Nanobody variants against an archaeal HAD family phosphatase

The target was an archaeal phosphatase of the haloacid dehalogenase (HAD) family, possibly one domain of the full protein.

Target sequence: MPVKAVIFDLDDTLVENRESFSSMRERYERRLREEGYPPPGEGPGLLEGVEELCRRIGDSRPMKLLEELEMERAETSSPGEGAEELLRWLKERGIKVGVVTRNSRRAALRALGPMADLVDVLLTRDDTEVVKPHPGQILRALEILGVRGEECVVVGDYVYDVEAARGAGCTAVCLGGRAKGDFNIERLEELKNLLQKI

Starting nanobody: QVQLVETGGGLVQAGGSLRLSCAASGNTSGLSIMGWYRQAPGKQRELVAAIAVNGNTDYADSVQGRFTISRDNAKNAVYLQMNSLTPEDTAVYFCNAILAGIGRGGRDEQYWGQGTQVTVSS

Modelled complex:
Amino acid sequence: MPVKAVIFDLDDTLVENRESFSSMRERYERRLREEGYPPPGEGPGLLEGVEELCRRIGDSRPMKLLEELEMERAETSSPGEGAEELLRWLKERGIKVGVVTRNSRRAALRALGPMADLVDVLLTRDDTEVVKPHPGQILRALEILGVRGEECVVVGDYVYDVEAARGAGCTAVCLGGRAKGDFNIERLEELKNLLQKI
Amino acid sequence: QVQLVETGGGLVQAGGSLRLSCAASGNTSGLSIMGWYRQAPGKQRELVAAIAVNGNTDYADSVQGRFTISRDNAKNAVYLQMNSLTPEDTAVYFCNAILAGIGRGGRDEQYWGQGTQVTVSS
Repeated sequence: MPVKAVIFDLDDTLVENRESFSSMRERYERRLREEGYPPPGEGPGLLEGVEELCRRIGDSRPMKLLEELEMERAETSSPGEGAEELLRWLKERGIKVGVVTRNSRRAALRALGPMADLVDVLLTRDDTEVVKPHPGQILRALEILGVRGEECVVVGDYVYDVEAARGAGCTAVCLGGRAKGDFNIERLEELKNLLQKI
Repeated sequence: QVQLVETGGGLVQAGGSLRLSCAASGNTSGLSIMGWYRQAPGKQRELVAAIAVNGNTDYADSVQGRFTISRDNAKNAVYLQMNSLTPEDTAVYFCNAILAGIGRGGRDEQYWGQGTQVTVSS
């Protein structure tokens, strides 16, 4: 069955960030302390720790602060090499384009910038009850796009993307070497050839 | 399309409470952030409160601590509990919803209700 949709991760896939996640996390934790809040709780990632903190103290300020830092990081992001061209190539061929991210909606839209015009569905942490590595965001995107998992390729750069893709029944393509997908590519432009083989 | 229907407005004495409800119907696939805006006579429409699918909330400074927004994702409904009302809260309150499952170019579509009047007398 030909591929009918591609769902992309945002950070380090469609966009490049000048600030690393580690640097943003350090700035976040510093500002959180400066405002007099306890540190984020434990969890698989920063987001989960911040969610736990907000529940424990009954205050959403730690989450709002995370959104502010995400916005600041998004303000200096740029399109990944070959990203916009690839999205246009997909759209010209009638292949649906999705984006799923752990970022807030505001930050995701800011980071996508003009590329948002080429996206058919954007699901952020604000749009779903669960985020990657849970497959729920991808499953929701499939529903909105009207495609089945076996008709969809998911492209990301991290183990969370691969886990979510497989949990949704999609082919996982990993950009770079940080995780092992069903396929690995070094540059986004390689996806064109891969889609023609599978 | 999405239809938003507000209920719960009315007249109340200062210090009183009201609860607004808004239900979304129609093609709610991709329904995302929901919230409340208000517009008083002679003023611009302003955000009152918003709530994400995951429960994260945002409030205008003027209502923080007095108003509570909540949602029921299964019913596609959003609620605004308004306590300690003052005459300055008098306005038409509009339900707002964003659809994340977007067609043309990945941009959000916003939908608005018709509004419900809240009047707080001295």

The site spanned several helices, a short strand at target Val121 to Leu123, and an acidic loop at target Arg125 to Glu129. The binder initially met that loop with CDR1, CDR2 and framework Asn73, while CDR3 lay near target Arg105 and Ala116 to Asp120. Numbering is sequential along each chain, not by an antibody scheme.

All structures and outcomes here were computed, and none was measured. Each variant carried binder mutations made on the template, the best design so far, and was compared with it.

Variant 1. Serine 32 went to asparagine in CDR1, with aspartate 108 to glutamate and glutamine 110 to aspartate in CDR3. Ser32 had hydrogen-bonded to target Asp127, Asp108 had formed a salt bridge with target Arg105, and Gln110 had no steady partner. Predicted binding was far weaker, and no reliable complex emerged. Disturbing two polar contacts at once may have been responsible.

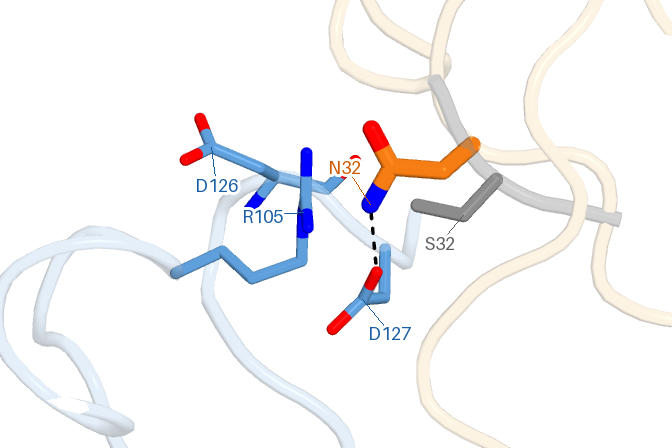
Serine 32 to asparagine near target Arg105, Asp126 and Asp127, with the old side chain gray, the new one orange and target residues blue. These views use one predicted model apiece and draw its polar contacts as dashes; only those that persist from model to model count as bonds in the text.

Variant 2. Two CDR2 neighbors changed, alanine 52 to valine and valine 53 to isoleucine. Ala52 had rested against target Asp126, while Val53 made a backbone hydrogen bond to that residue and lay along target Asp127 to Glu129. The variant was far inferior by the score and could not be placed with confidence. Extra hydrocarbon may have suited the acidic loop poorly, though neither mutation was isolated.

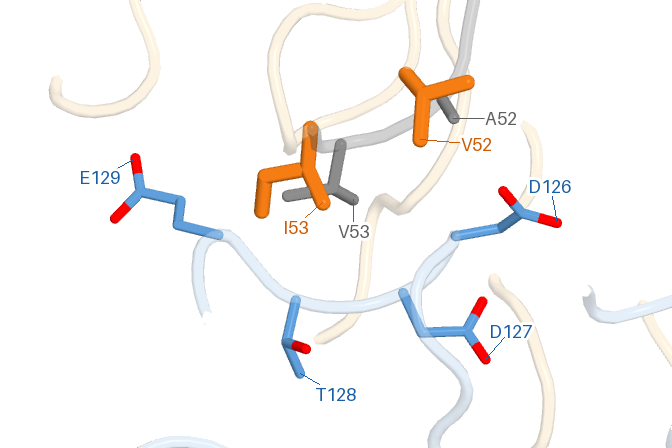
Valine 53 to isoleucine and alanine 52 to valine beside target Asp126 to Glu129.

Variant 3. Valine 53 to tyrosine was paired with glycine 106 to glutamate in CDR3. Val53 had lined the acidic loop, and Gly106 had made backbone hydrogen bonds to target Ala116 and Val119. The pair was expected to reduce affinity sharply, and the binding geometry became uncertain. A carboxylate near target Asp117 and Asp120 could have been repelled, but the tyrosine may also have contributed.

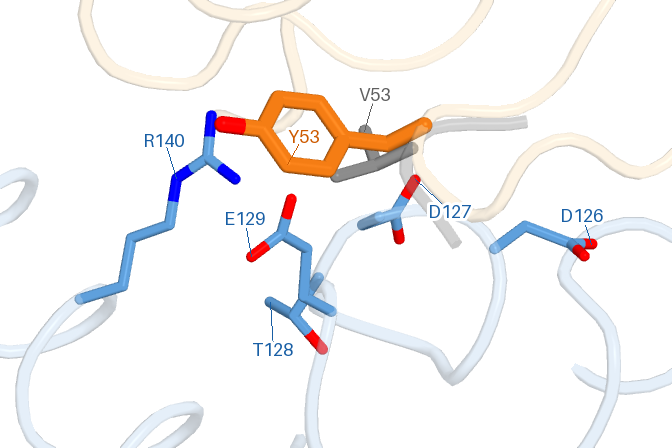
Valine 53 to tyrosine near target Asp126 to Glu129 and Arg140.

Variant 4. The mutations were alanine 52 to threonine, leucine 99 to phenylalanine and glycine 106 to alanine. Ala52 had touched target Asp126, Leu99 in CDR3 had no stable contact, and Gly106 had bonded to the target backbone. Predicted binding was stronger, and this became the template. Thr52 stayed against Asp126, and Phe99 found no steady partner. Ala106 kept the backbone bond to target Val119 and nestled against it and target Ala116 and Leu122. A methyl group plausibly suited this nonpolar patch, although credit belonged to the three mutations together.

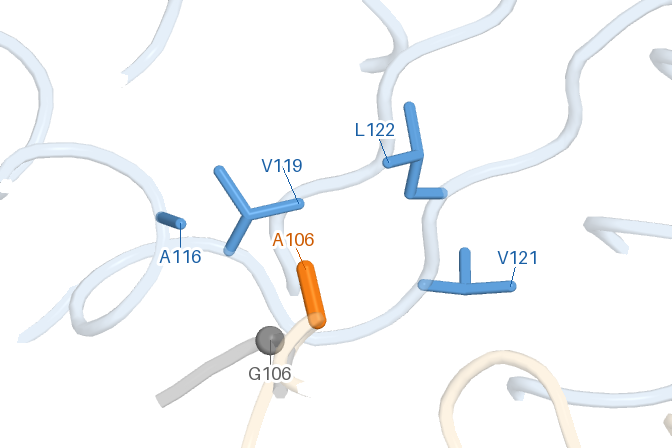
Glycine 106 to alanine beside target Ala116, Val119, Val121 and Leu122.

Variant 5. CDR1 received serine 29 to aspartate and serine 32 to glutamate. Ser29 had grazed target Ile144, and Ser32 had hydrogen-bonded to target Asp127. The variant was predicted to bind much worse, with no dependable placement. Glutamate would replace a hydrogen-bond donor with a negative charge facing Asp127, a likely source of repulsion.

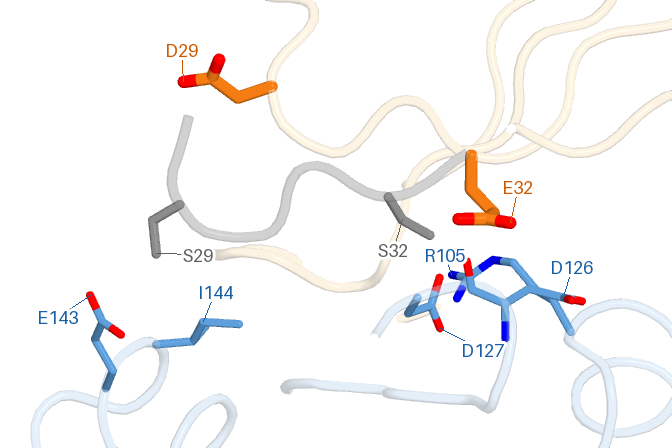
Serine 32 to glutamate and serine 29 to aspartate near target Asp126, Asp127, Glu143 and Ile144.

Variant 6. This combined isoleucine 33 to serine, threonine 52 to glycine and alanine 106 to isoleucine. Ile33 in CDR1 had lightly touched target Arg105 and Asp126, Thr52 had leaned on Asp126, and Ala106 had occupied the nonpolar patch. By the score it was greatly inferior, and its position on the target was unresolved. The two smaller residues may have left gaps, while isoleucine may have crowded the patch.

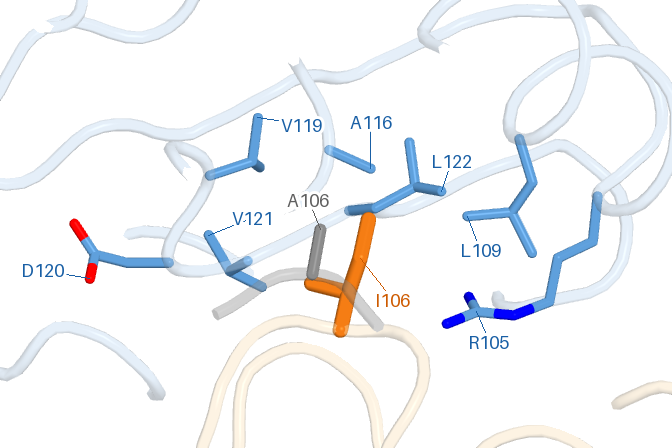
Alanine 106 to isoleucine near target Leu109, Ala116, Val119 and Leu122.

Variant 7. Asparagine 56 to tyrosine in CDR2 came with aspartate 108 to glutamate. Asn56 had contacted target Met63, and Asp108 had paired with target Arg105. The combination was expected to enhance affinity and became the template. Tyr56 covered both target Cys54 and Met63, and binder Thr57 gained hydrogen bonds to target Ser60. Glu108 held no steady contact, and binder Asn54 lost its bond to the backbone of target Arg125. An aromatic ring against two sulfur-containing side chains probably helped outweigh those losses. The salt bridge from position 108 appeared dispensable.

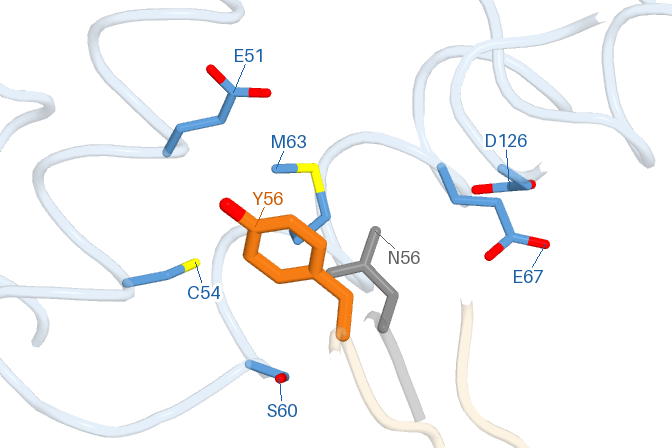
Asparagine 56 to tyrosine near target Cys54, Ser60 and Met63.

Variant 8. The sole mutation was glycine 101 to glutamate in CDR3, where Gly101 had only brushed target Asp120 and Val121. The variant was superior by the score and was carried forward as the template. Glu101 lay against target Ile144. Binder Ile98 and Phe99 gained contacts with target Arg105, and the backbone of binder Ser29 bonded to target Arg140, while Ala106 let go of target Val119. Glu101 formed no salt bridge, so the benefit may have come from added surface contact and a resettling of CDR3.

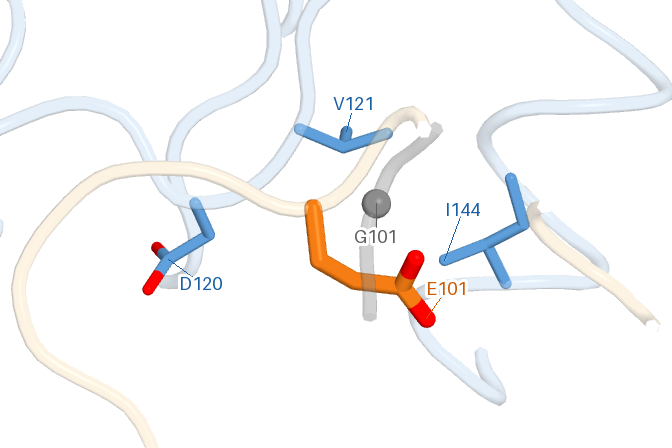
Glycine 101 to glutamate near target Asp120, Val121 and Ile144.

Variant 9. Aspartate 58 to isoleucine in CDR2 accompanied alanine 100 to methionine in CDR3. Asp58 had formed a salt bridge with target Lys64, and Ala100 had made a backbone bond to target Leu122 while touching Leu123. Predicted binding was much weaker, without a trustworthy arrangement of the chains. Isoleucine could not replace the charge pair, and methionine may have been too long to sit against the strand.

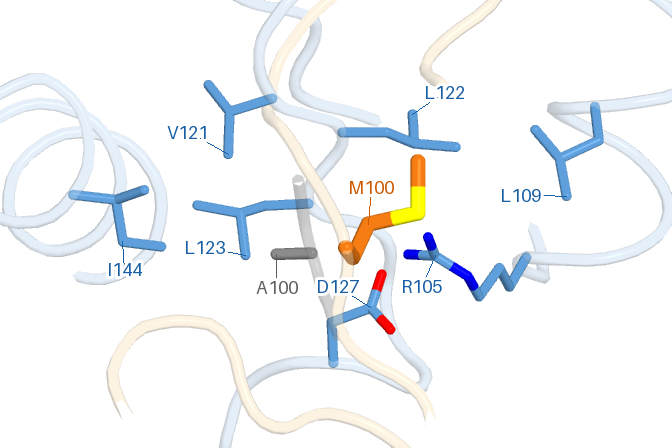
Alanine 100 to methionine near target Val121 to Leu123, with the variant laid onto the earlier design's pose.

Variant 10. Serine 32 to lysine, valine 53 to tyrosine and glycine 103 to tyrosine were made together. Ser32 and Val53 had held the acidic loop, and Gly103 in CDR3 had skimmed target Ala116, Asp117 and Val119. A large loss of affinity was predicted, and no convincing complex formed. Lysine might seem a natural partner for target Asp127, but any benefit was not visible in this combination.

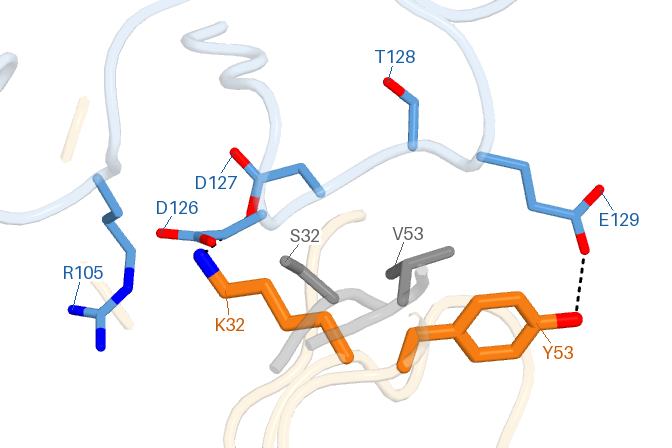
Valine 53 to tyrosine and serine 32 to lysine near target Arg105 and Asp126 to Glu129.

Variant 11. Valine 53 to arginine was tested alone. Val53 had bonded through its backbone to target Asp126 and lain along Asp127 to Glu129. Predicted binding was essentially unchanged, so the template stayed. Arg53 kept the backbone bond and the contacts with target Asp127 and Thr128, but exchanged Glu129 for target Arg140. Repulsion from that arginine may have offset any attraction to the acidic loop. Since a long side chain fitted here, size alone could not explain the earlier results at this position.

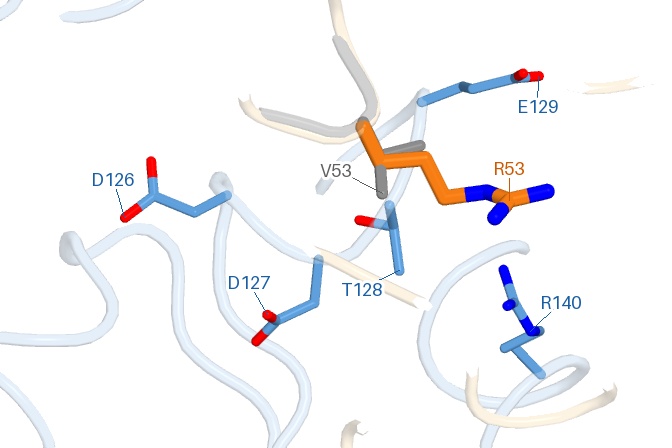
Valine 53 to arginine near target Asp126 to Glu129 and Arg140.

Variant 12. Serine 29 to aspartate was combined with asparagine 54 to histidine in CDR2. The Ser29 backbone had bonded to target Arg140, and Asn54 had made glancing contacts with target Glu51, Arg125, Thr128 and Glu129. This variant was predicted to bind far worse, and its orientation was uncertain. A ring at 54 may have fitted poorly, but the aspartate's share could not be separated.

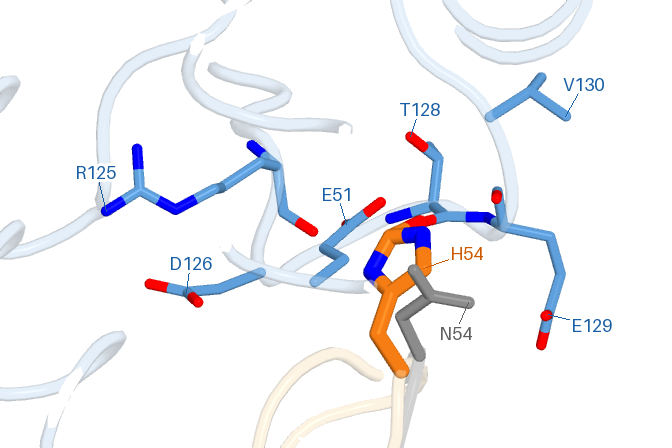
Asparagine 54 to histidine near target Glu51, Arg125, Thr128 and Glu129.

Variant 13. The mutations were serine 32 to glutamate, valine 53 to glycine and tyrosine 56 to phenylalanine. Ser32 and Val53 had engaged the acidic loop, and Tyr56 had covered target Cys54 and Met63. The result was far inferior by the score, with no settled binding mode. Added negative charge and lost contact at the loop could have sufficed, leaving the value of the tyrosine hydroxyl unknown.

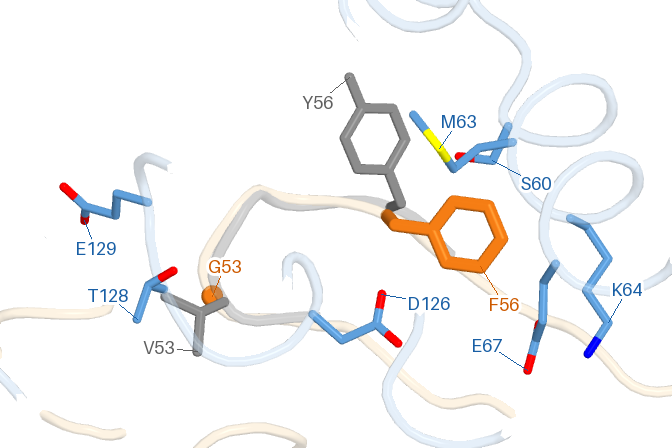
Tyrosine 56 to phenylalanine and valine 53 to glycine near target Met63, Asp126 and Thr128, with the variant laid onto the earlier design's pose.

Variant 14. Threonine 28 to tryptophan in CDR1 joined tyrosine 56 to glutamine and isoleucine 102 to histidine. Thr28 had brushed target Arg140, and Tyr56 had rested on target Cys54 and Met63. Ile102 in CDR3 had sat against target Ala116, Val119 and Leu122, with a backbone bond to Asp120. The set was expected to reduce affinity greatly and yielded no credible complex. Making two hydrophobic contacts more polar was a likely cause.

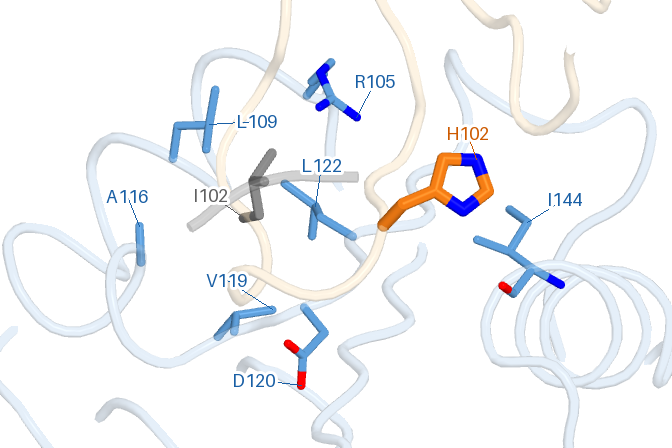
Isoleucine 102 to histidine near target Ala116, Val119, Asp120 and Leu122, with the variant laid onto the earlier design's pose.

Variant 15. This carried aspartate 58 to serine, phenylalanine 99 to tryptophan and glutamate 101 to glutamine. Asp58 had paired with target Lys64, the Phe99 backbone had bonded to target Arg105, and Glu101 had touched target Ile144. Predicted binding was weaker by a wide margin. Ser58 had no steady partner, and Trp99 and Gln101 made only faint contacts. Binder Ala100 lost its hold on target Leu122 and Leu123, although Ala106 regained backbone bonds and Ile102 reached target Ile144. The lost salt bridge and shifted CDR3 probably outweighed those gains.

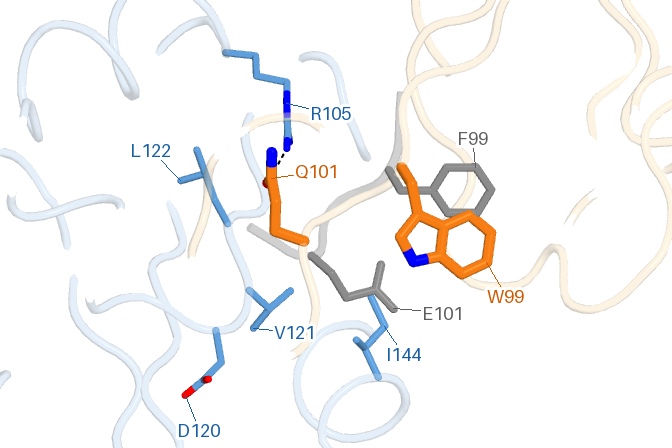
Glutamate 101 to glutamine and phenylalanine 99 to tryptophan near target Arg105, Asp120 to Leu122 and Ile144.

Variant 16. Asparagine 54 to tyrosine was the only mutation, at a residue that had lightly touched target Glu51, Arg125, Thr128 and Glu129. The variant was predicted to bind much worse. Tyr54 pressed against target Thr128 and Glu129, but binder Val53 lost its backbone bond to target Asp126, and Ser29 and Ile33 lost contacts with target Arg140 and Arg105. The ring apparently gained local contact by displacing the binder, consistent with the histidine in variant 12.

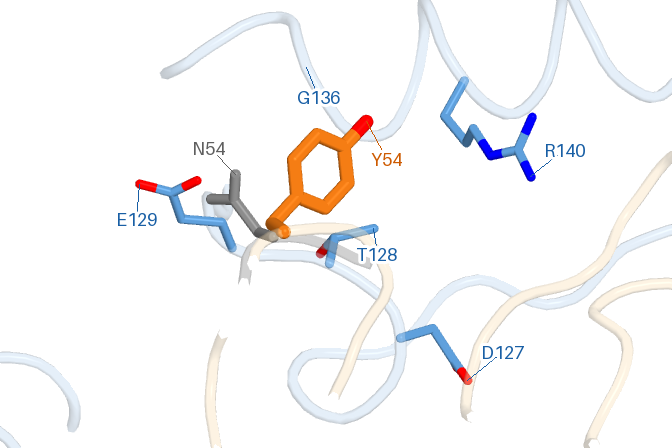
Asparagine 54 to tyrosine near target Asp127 to Glu129 and Arg140, with the old binder laid onto the new pose.

Variant 17. Glycine 55 to tyrosine, tyrosine 56 to arginine and phenylalanine 99 to leucine were combined. Gly55 in CDR2 had grazed target Ser60, Tyr56 had covered target Cys54 and Met63, and Phe99 had bonded to target Arg105. By the score, the variant was far inferior. Leu99 kept the backbone bond, and Tyr55 scarcely reached target Glu129. Arg56 formed salt bridges with target Glu51 and Asp126, but left Cys54 and approached the like charge of target Arg125. Binder Thr57 also lost its backbone bond to target Ser60. The new charge pairs apparently could not compensate for a disturbed CDR2.

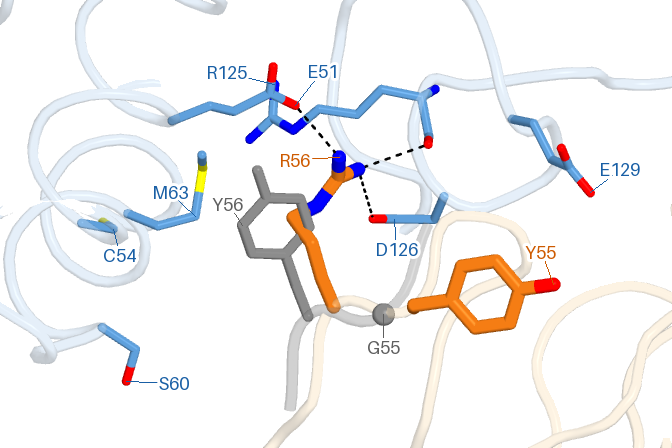
Tyrosine 56 to arginine and glycine 55 to tyrosine near target Glu51, Cys54, Met63, Arg125 and Asp126.

The best design was variant 8, with a confidently modelled interface and far stronger predicted binding than the start. It carried Thr52, Tyr56, Phe99, Glu101, Ala106 and Glu108.

Final nanobody: QVQLVETGGGLVQAGGSLRLSCAASGNTSGLSIMGWYRQAPGKQRELVAAITVNGYTDYADSVQGRFTISRDNAKNAVYLQMNSLTPEDTAVYFCNAIFAEIGRGAREEQYWGQGTQVTVSS

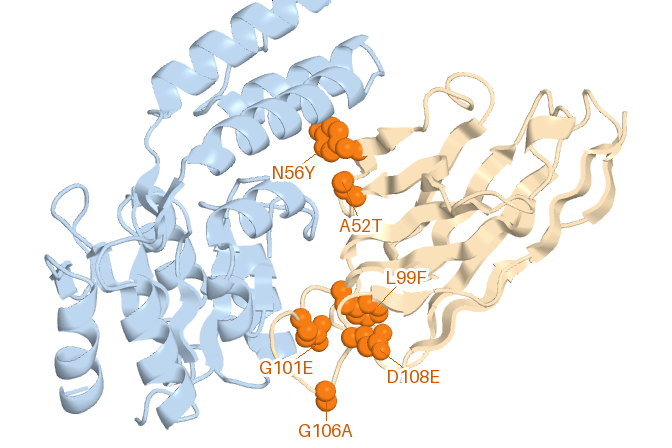
The whole final complex, with the target pale blue, the binder pale orange and side chains that differ from the start as orange spheres.

At the target's acidic loop, the predictions favored compact, uncharged binder residues: Ser32 bonding to Asp127, Thr52 against Asp126, and Asn73 bonding to Glu129. Position 53 supplied a backbone bond and accepted valine or arginine. On the neighboring helices, they favored aromatic Tyr56 over target Cys54 and Met63, Thr57 bonding to target Ser60, and acidic Asp58 opposite target Lys64.

In CDR3, they favored small Ala100 against the target strand, Glu101 reaching target Ile144, hydrophobic Ile102 on target Ala116, Val119 and Leu122, and a small residue at 106. Target Arg105 was held by binder Ile33, Ile98, the Phe99 backbone and a salt bridge from Glu109.

The clearest thing to avoid was a bulky ring at binder position 54. Replacing Ser32, removing the charge at 58, or making 56 or 102 more polar also accompanied weaker predicted binding, though only in combination with other mutations.